The target is the KOW domain-containing protein from Tepidibacillus.

Target sequence: MIKEQPLLNIGEIVEILTGREKGKYGVIIGKENDRYIFIADGDKRKFDQPKRKNIRHIRATGYISKEIVDSLDKNGKVTNAKLRYVLQDYLSNRLPLDEEKGE

Starting binder: QESIFDKFSLEDRKELKKLENPKNASSAERKRFREEVRRIARKNGYEVQFAPEFDKKGKIIGTRVSGARPINQ

This is the structural model for those sequences.
């Protein structure tokens, strides 16, 4: 219950705040230390070629995918398809389609 | 930060120290390490979770405990 816990967790979806990927989303699949993490999206940043990012350049969404956590825990890896699915599912539930038009 | 392993028995902490975290190891060696750490953690009332370690180029070089929870019942 310590407030000093990292805000950023394995399996958490994050928004990238800087660089060419500004405004895009990825999943934390590894942490180097309290300042640097590894992000993948299953597309341009595949699981075996994640992007190393300073935590100051990302924003936590608060959404932690149990599917990703379990895959990393069980298999030591996660498929690129699962990364894409998790991100697409997250983004679809946030987009204006869910806001007023969708049923 | 502070390891949940500090809550384990002295004998089990010593057993954990003898386990080598297999840096730059095969997938099978990393799996064996995860299984053994999990076995010891369960003896001490904890369920642990793992995540990969990456080098600066994004290559997997190991595995580490990323979280732990007490076993409820």
């Amino acid at each position: 219950m310590i407030k000093e816990q990292p805000l950023l967790n394995i399996g958490e979806i994050v928004e990238i705040l800087t660089g060419r990927e500004k405004g895009k989303y990825g999943v934390i699949i590894g942490k180097e230390n309290d300042r640097y993490i590894f992000i993948a999206d299953g597309d341009k940043r595949k699981f075996d070629q994640p992007k190393r990012k300073n935590i100051r350049h990302i924003r936590a969404t608060g959404y932690i995918s149990k599917e990703i956590v379990d895959s990393l825990d069980k298999n030591g890896k996660v498929t690129n398809a699962k990364l894409r699915y998790v991100l697409q599912d997250y983004l679809s539930n946030r987009l204006p389609l869910d806001e007023e038009k969708g049923e | 930060q502070e390891s949940i392993f500090d809550k384990f028995s002295l004998e089990d902490r010593k057993e954990l120290k003898k386990l080598e975290n297999p840096k730059n190891a095969s997938s099978a060696e990393r799996k064996r390490f995860r299984e053994e750490v999990r076995r010891i953690a369960r003896k001490n009332g904890y369920e642990v979770q793992f995540a990969p370690e990456f080098d600066k180029k994004g290559k997997i070089i190991g595995t580490r405990v990323s979280g732990a929870r007490p076993i409820n019942q």

Every gain, loss or lack of effect reported here is a computational estimate, and the structures are likewise predicted rather than measured.

Should V48D be adopted, the target is expected to be held more weakly. The binder's V48 sits on strand 1 and only grazes target D73, and with aspartate there the binder cannot be placed reliably. Aspartate is a poorer strand former than valine and would bring a negative charge near an acidic target residue, so either could be the cause. The starting binder remains the parent sequence.

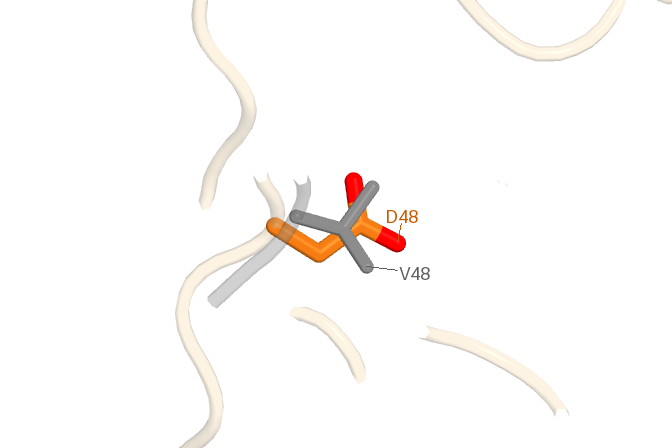
V48D is shown with no target residue near enough to draw; in close-ups the old side chain is gray, the new one orange and any target residues blue. The close-ups each come from a single predicted structure, whose polar contacts are dashed; only those that persist from model to model count as bonds in the text.

The R34G mutant's predicted affinity is lower than that of the parent sequence, so it is dropped. From binder helix 3, R34 brushes target D73, K74, N75 and G76, whereas the glycine version has no dependable binding mode. Losing the reach toward that stretch may matter, and glycine could also loosen the helix.

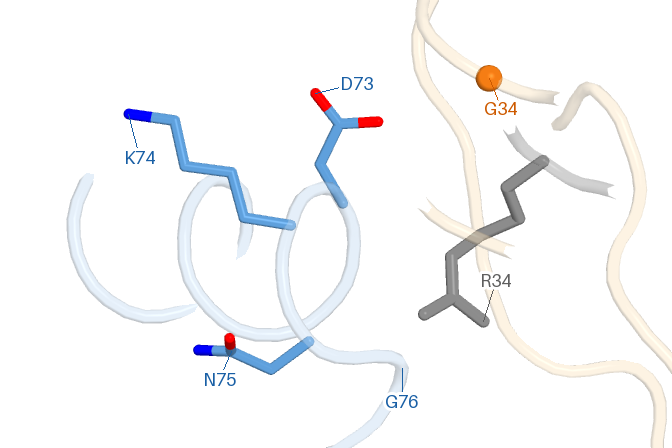
R34G is shown with target D73, K74, N75 and G76.

Following G67S, computed binding is enhanced. Neither glycine nor serine at this position on binder strand 2 keeps up a contact with the target, but binder F50 on strand 1 gains a backbone-to-backbone hydrogen bond with target D73. My reading is that replacing a flexible glycine steadies the strands and presents F50 better. G67S joins the parent sequence.

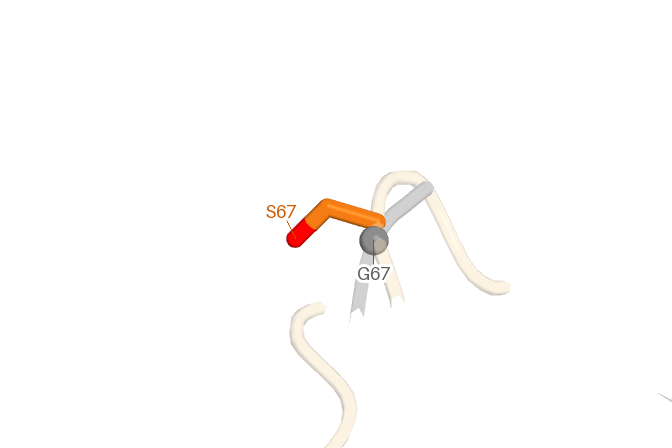
G67S is shown with no target residue within drawing distance.

When S27E is modeled, the complex is stabilized. S27, on binder helix 3, has no lasting contact, while the longer glutamate just reaches target N75 and G76. The target has lysines on either side of those residues, K74 and K77, so a negative charge plausibly suits the area, although no salt bridge appears. This change is carried forward.

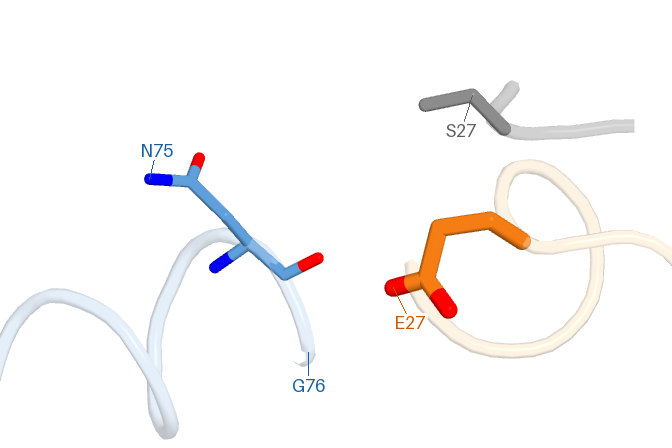
S27E is shown with target N75 and G76.

Following E27K/D55K, the complex shows severely impaired binding in the prediction. In the parent sequence, binder E27 lightly touches target N75 and G76, and the binder's loop residue D55 skims target F38. The mutant has no trustworthy placement. Turning two acids into lysines may set up repulsion with a site that carries several basic residues, but the two changes cannot be judged separately. Neither is kept.

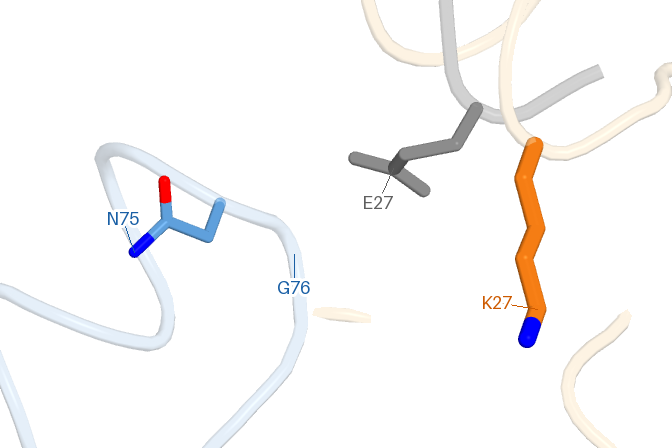
E27K is shown with target N75 and G76.

Should Q49I be adopted, the target is predicted to be held about as tightly as before. Glutamine and isoleucine at this position on binder strand 1 both rest against target D73. A more hydrophobic side chain presumably has little to gain beside a charged aspartate. The parent sequence keeps Q49.

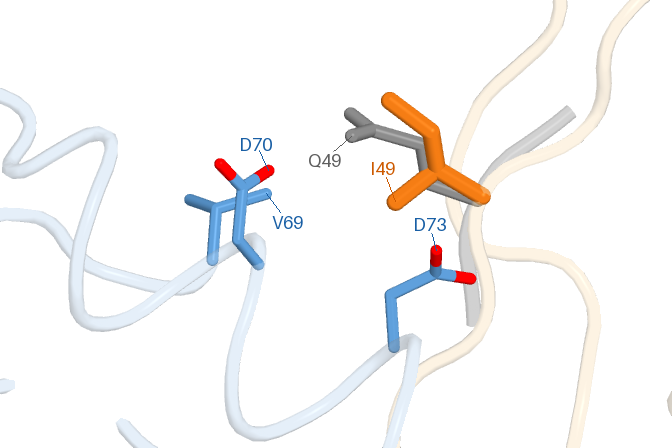
Q49I is shown with target V69, D70 and D73.

Compared with the parent sequence, the S3E/R64I mutant has a higher computed affinity. Position 3, on binder helix 1, has no settled contact before or after. On strand 2, R64 has none either, but I64 lies against target K31, and binder P52 gains a main-chain hydrogen bond with the K31 backbone.

Isoleucine favors strands and can pack along the hydrocarbon part of a lysine, where arginine would offer a like charge. That makes R64I the likelier contributor, though it is not tested alone. Both changes enter the parent sequence.

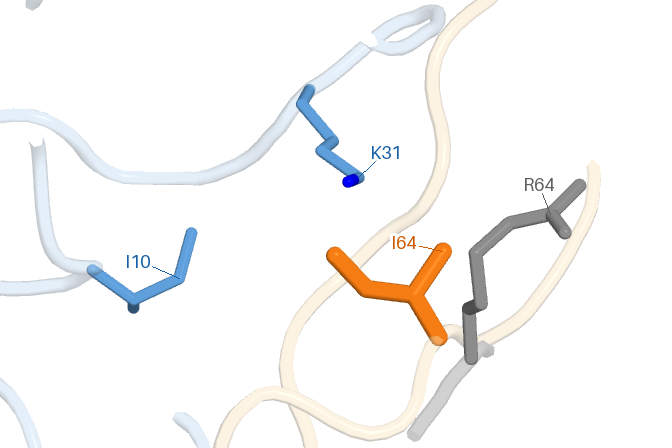
R64I is shown with target I10 and K31.

Following R34Q/G58N, predicted binding is reduced. In the current parent sequence, binder R34 hydrogen bonds to the backbone of target D73 and K74, while the shorter, neutral glutamine makes only glancing contact with D73. In the binder loop, G58 lightly touches target F38 and P50, and N58 packs against F38 and hydrogen bonds to the P50 backbone. Those new contacts may fail to make up for the arginine, or the loop may need glycine's flexibility. The pair is discarded.

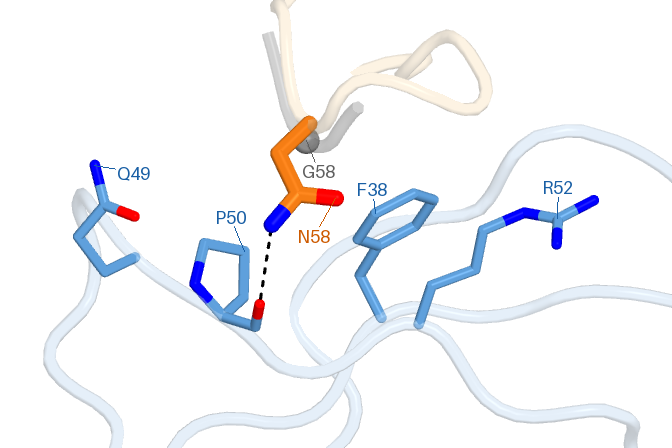
G58N is shown with target F38, Q49, P50 and R52.

When R34M is modeled by itself, the complex is destabilized. The hydrogen bonds to the backbone of target D73 and K74 give way to a faint touch on D73. Methionine has much of arginine's length but lacks its charge and side-chain hydrogen bond donors. Together with the glycine and glutamine mutants, this suggests that the spot prefers a long side chain with a positive tip. R34 stays.

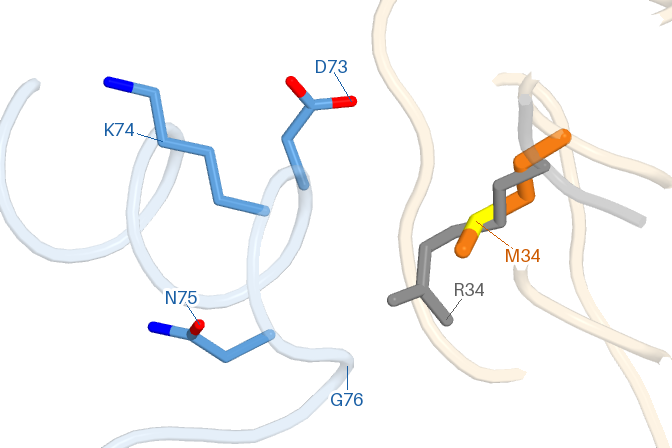
R34M is shown with target D73, K74, N75 and G76.

Following E3Q, the modeled complex shows essentially unchanged binding. Neither residue at this position on binder helix 1 engages the target consistently. The negative charge therefore looks dispensable, which fits the idea that R64I drives the gain from S3E/R64I. The parent sequence retains E3.

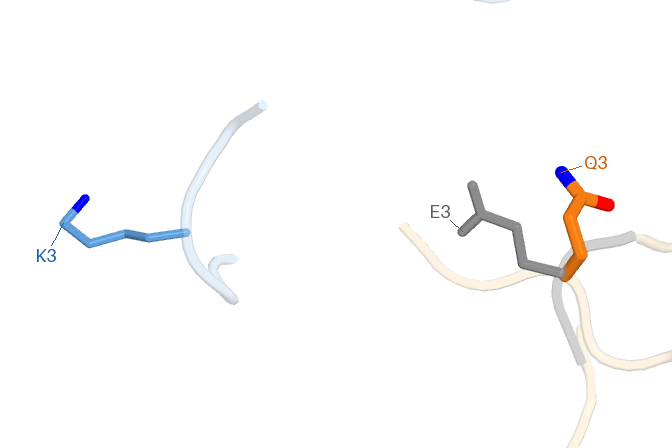
E3Q is shown with target K3.

With D55S in place, the binder is expected to hold the target about equally tightly. Aspartate and serine in this binder loop both sit at the fringe of target E32 and F38. The acid seems unnecessary here, though tolerance of a small neutral residue does not tell us whether lysine alone would be tolerated. D55 is left as it is.

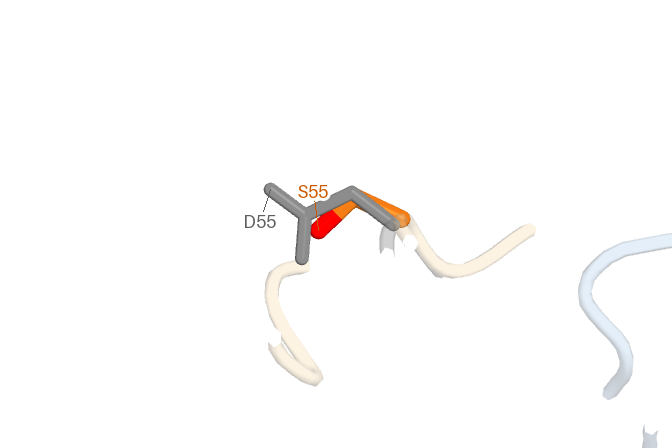
D55S is shown with no target residue close enough to include.

The F50Y/I60A mutant's predicted affinity is far below that of the parent sequence. Binder F50, on strand 1, hydrogen bonds to target D73 through its backbone, and the binder's loop residue I60 packs against target F47. With both changed, no convincing bound arrangement emerges. Alanine would give up most of the hydrophobic contact with F47, and the tyrosine hydroxyl might disturb how strand 1 sits, but the blame cannot be divided. Both changes are rejected.

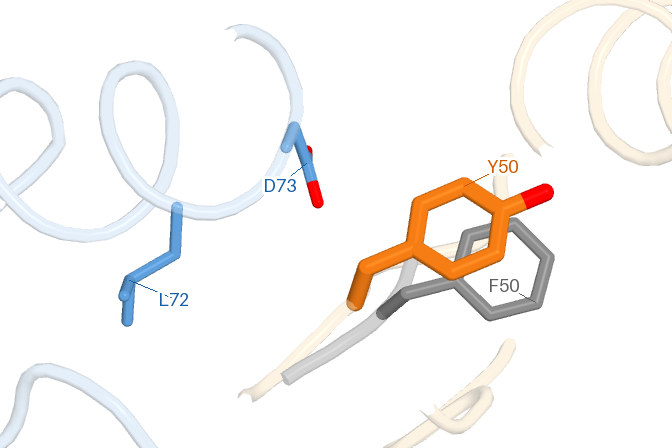
F50Y is shown with target L72 and D73.

When P52Y/F54S is modeled, the complex is greatly destabilized. Both positions are on binder strand 1, and both form backbone-to-backbone hydrogen bonds with target K31. P52 also leans on target L72, while F54 nestles among target I29, G30, K31, F38 and P50. The mutant's position on the target is uncertain. Serine probably leaves that largely hydrophobic patch uncovered, and tyrosine may be too bulky to replace a compact, rigid proline. The parent sequence stands.

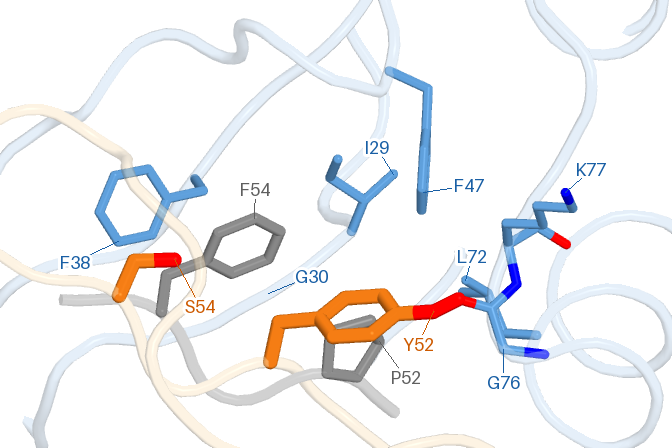
P52Y/F54S is shown with target I29, G30, F38, F47, L72, G76 and K77.

Following F54V alone, computed binding is sharply reduced. The phenylalanine's packing against target I29, G30, K31, F38 and P50 is replaced by no reliable fit at all. Valine is hydrophobic, suits a strand and could in principle make the same backbone bond to K31, so the size and flat face of the aromatic ring are probably what count. F54 is retained.

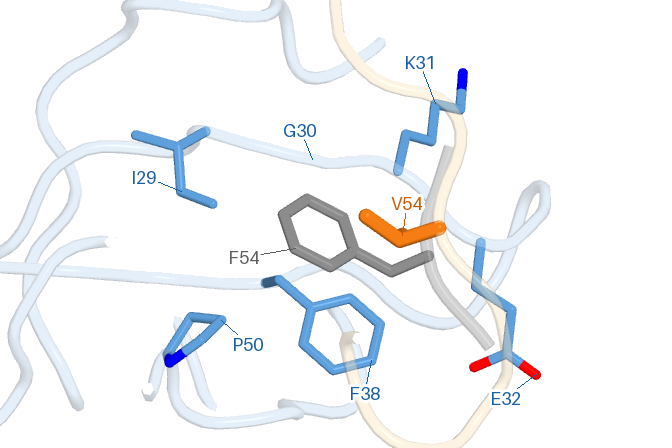
F54V is shown with target I29, G30, K31, E32, F38 and P50.

Following S9P/P22I, the complex shows improved predicted binding. Both positions lie in binder loops and have no persistent contact with the target before or after. Meanwhile, binder R34 loses its hydrogen bonds to the backbone of target D73 and K74. The contacts do not explain this gain, although moving a proline from one loop to another could affect the binder's own fold. Both changes are carried forward.

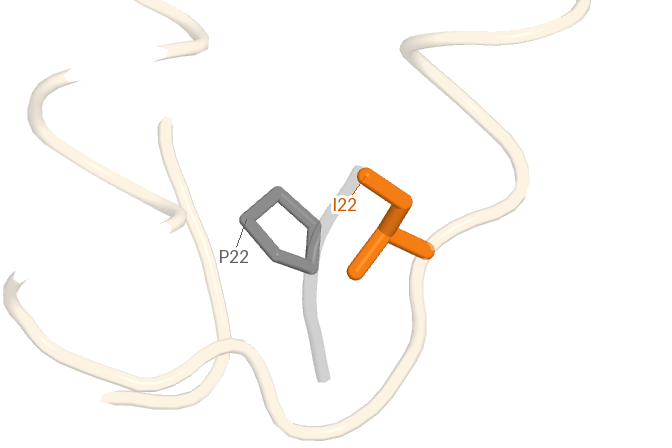
P22I is shown with the old binder laid onto the new pose and no target residue near enough to draw.

Should K18R/Q49I be adopted, the target is expected to be held far more weakly. Position 18, on binder helix 2, has no stable target contact as either lysine or arginine. Binder Q49 packs against target D73, whereas I49 now only grazes V69 and D73, and binder R34 regains its bonds to the backbone of target D73 and K74.

The looser packing hardly accounts for so large a drop. Q49I is neutral in an earlier parent sequence, so the cause could be K18R, the combination or the altered background. Restoring the R34 hydrogen bonds evidently does not guarantee a better prediction. Neither change is kept.

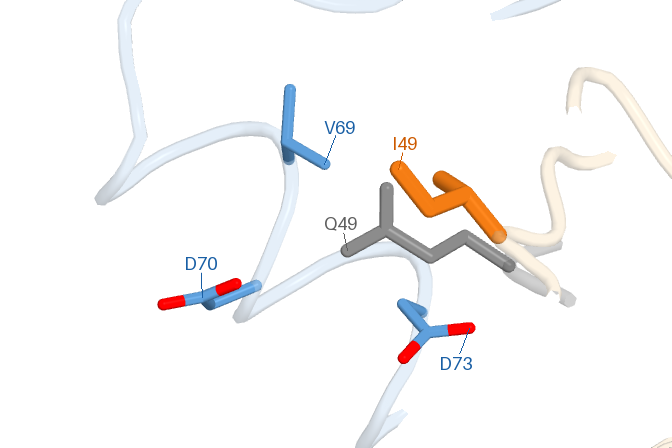
Q49I, from the K18R/Q49I mutant, is shown with target V69, D70 and D73.

The best design overall is the starting binder plus S3E/S9P/P22I/S27E/R64I/G67S. It is predicted to bind far better than the start, and its interface is modeled with confidence.

Final binder: QEEIFDKFPLEDRKELKKLENIKNASEAERKRFREEVRRIARKNGYEVQFAPEFDKKGKIIGTIVSSARPINQ

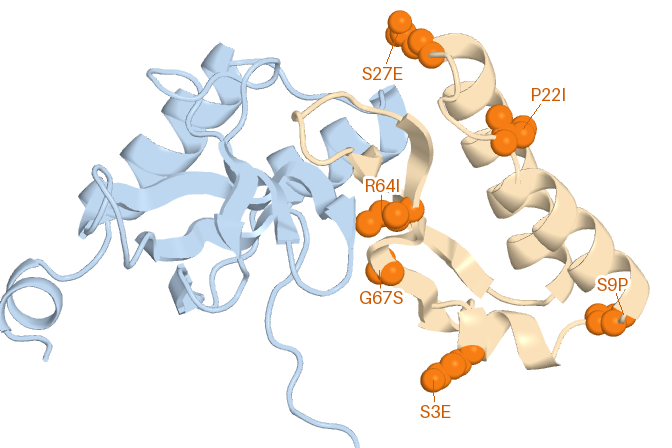
The whole final complex is shown with the target in pale blue, the binder in pale orange and the side chains that differ from the start as orange spheres.

For this target, the predictions favor a binder strand anchored by backbone hydrogen bonds, from F50 to target D73 and from P52 and F54 to target K31. The clearest side-chain preference is a large aromatic at binder position 54, covering target I29, G30, K31, F38 and P50. Nonpolar packing surrounds it, with binder P52 on target L72, I60 on F47 and I64 on K31, though those three binder positions are only changed in double mutants. Binder A51 and S66 against target I10, K56 against R52 and the R38 salt bridge to D73 also belong to the modeled interface, but are never varied.

At the edge, the predictions favor arginine at binder position 34, even though its hydrogen bonds come and go, and glutamate at 27 near target N75 and G76. Glutamine is the safer choice at binder position 49, beside target D73. Away from the contacts, serine at 67 and the P9/I22 pair help, perhaps by supporting the fold, while positions 3 and 55 each accept a neutral polar replacement. The changes to avoid, going by these predictions, are shrinking F54, replacing R34, putting aspartate at 48, and the pairs E27K/D55K, F50Y/I60A and K18R/Q49I.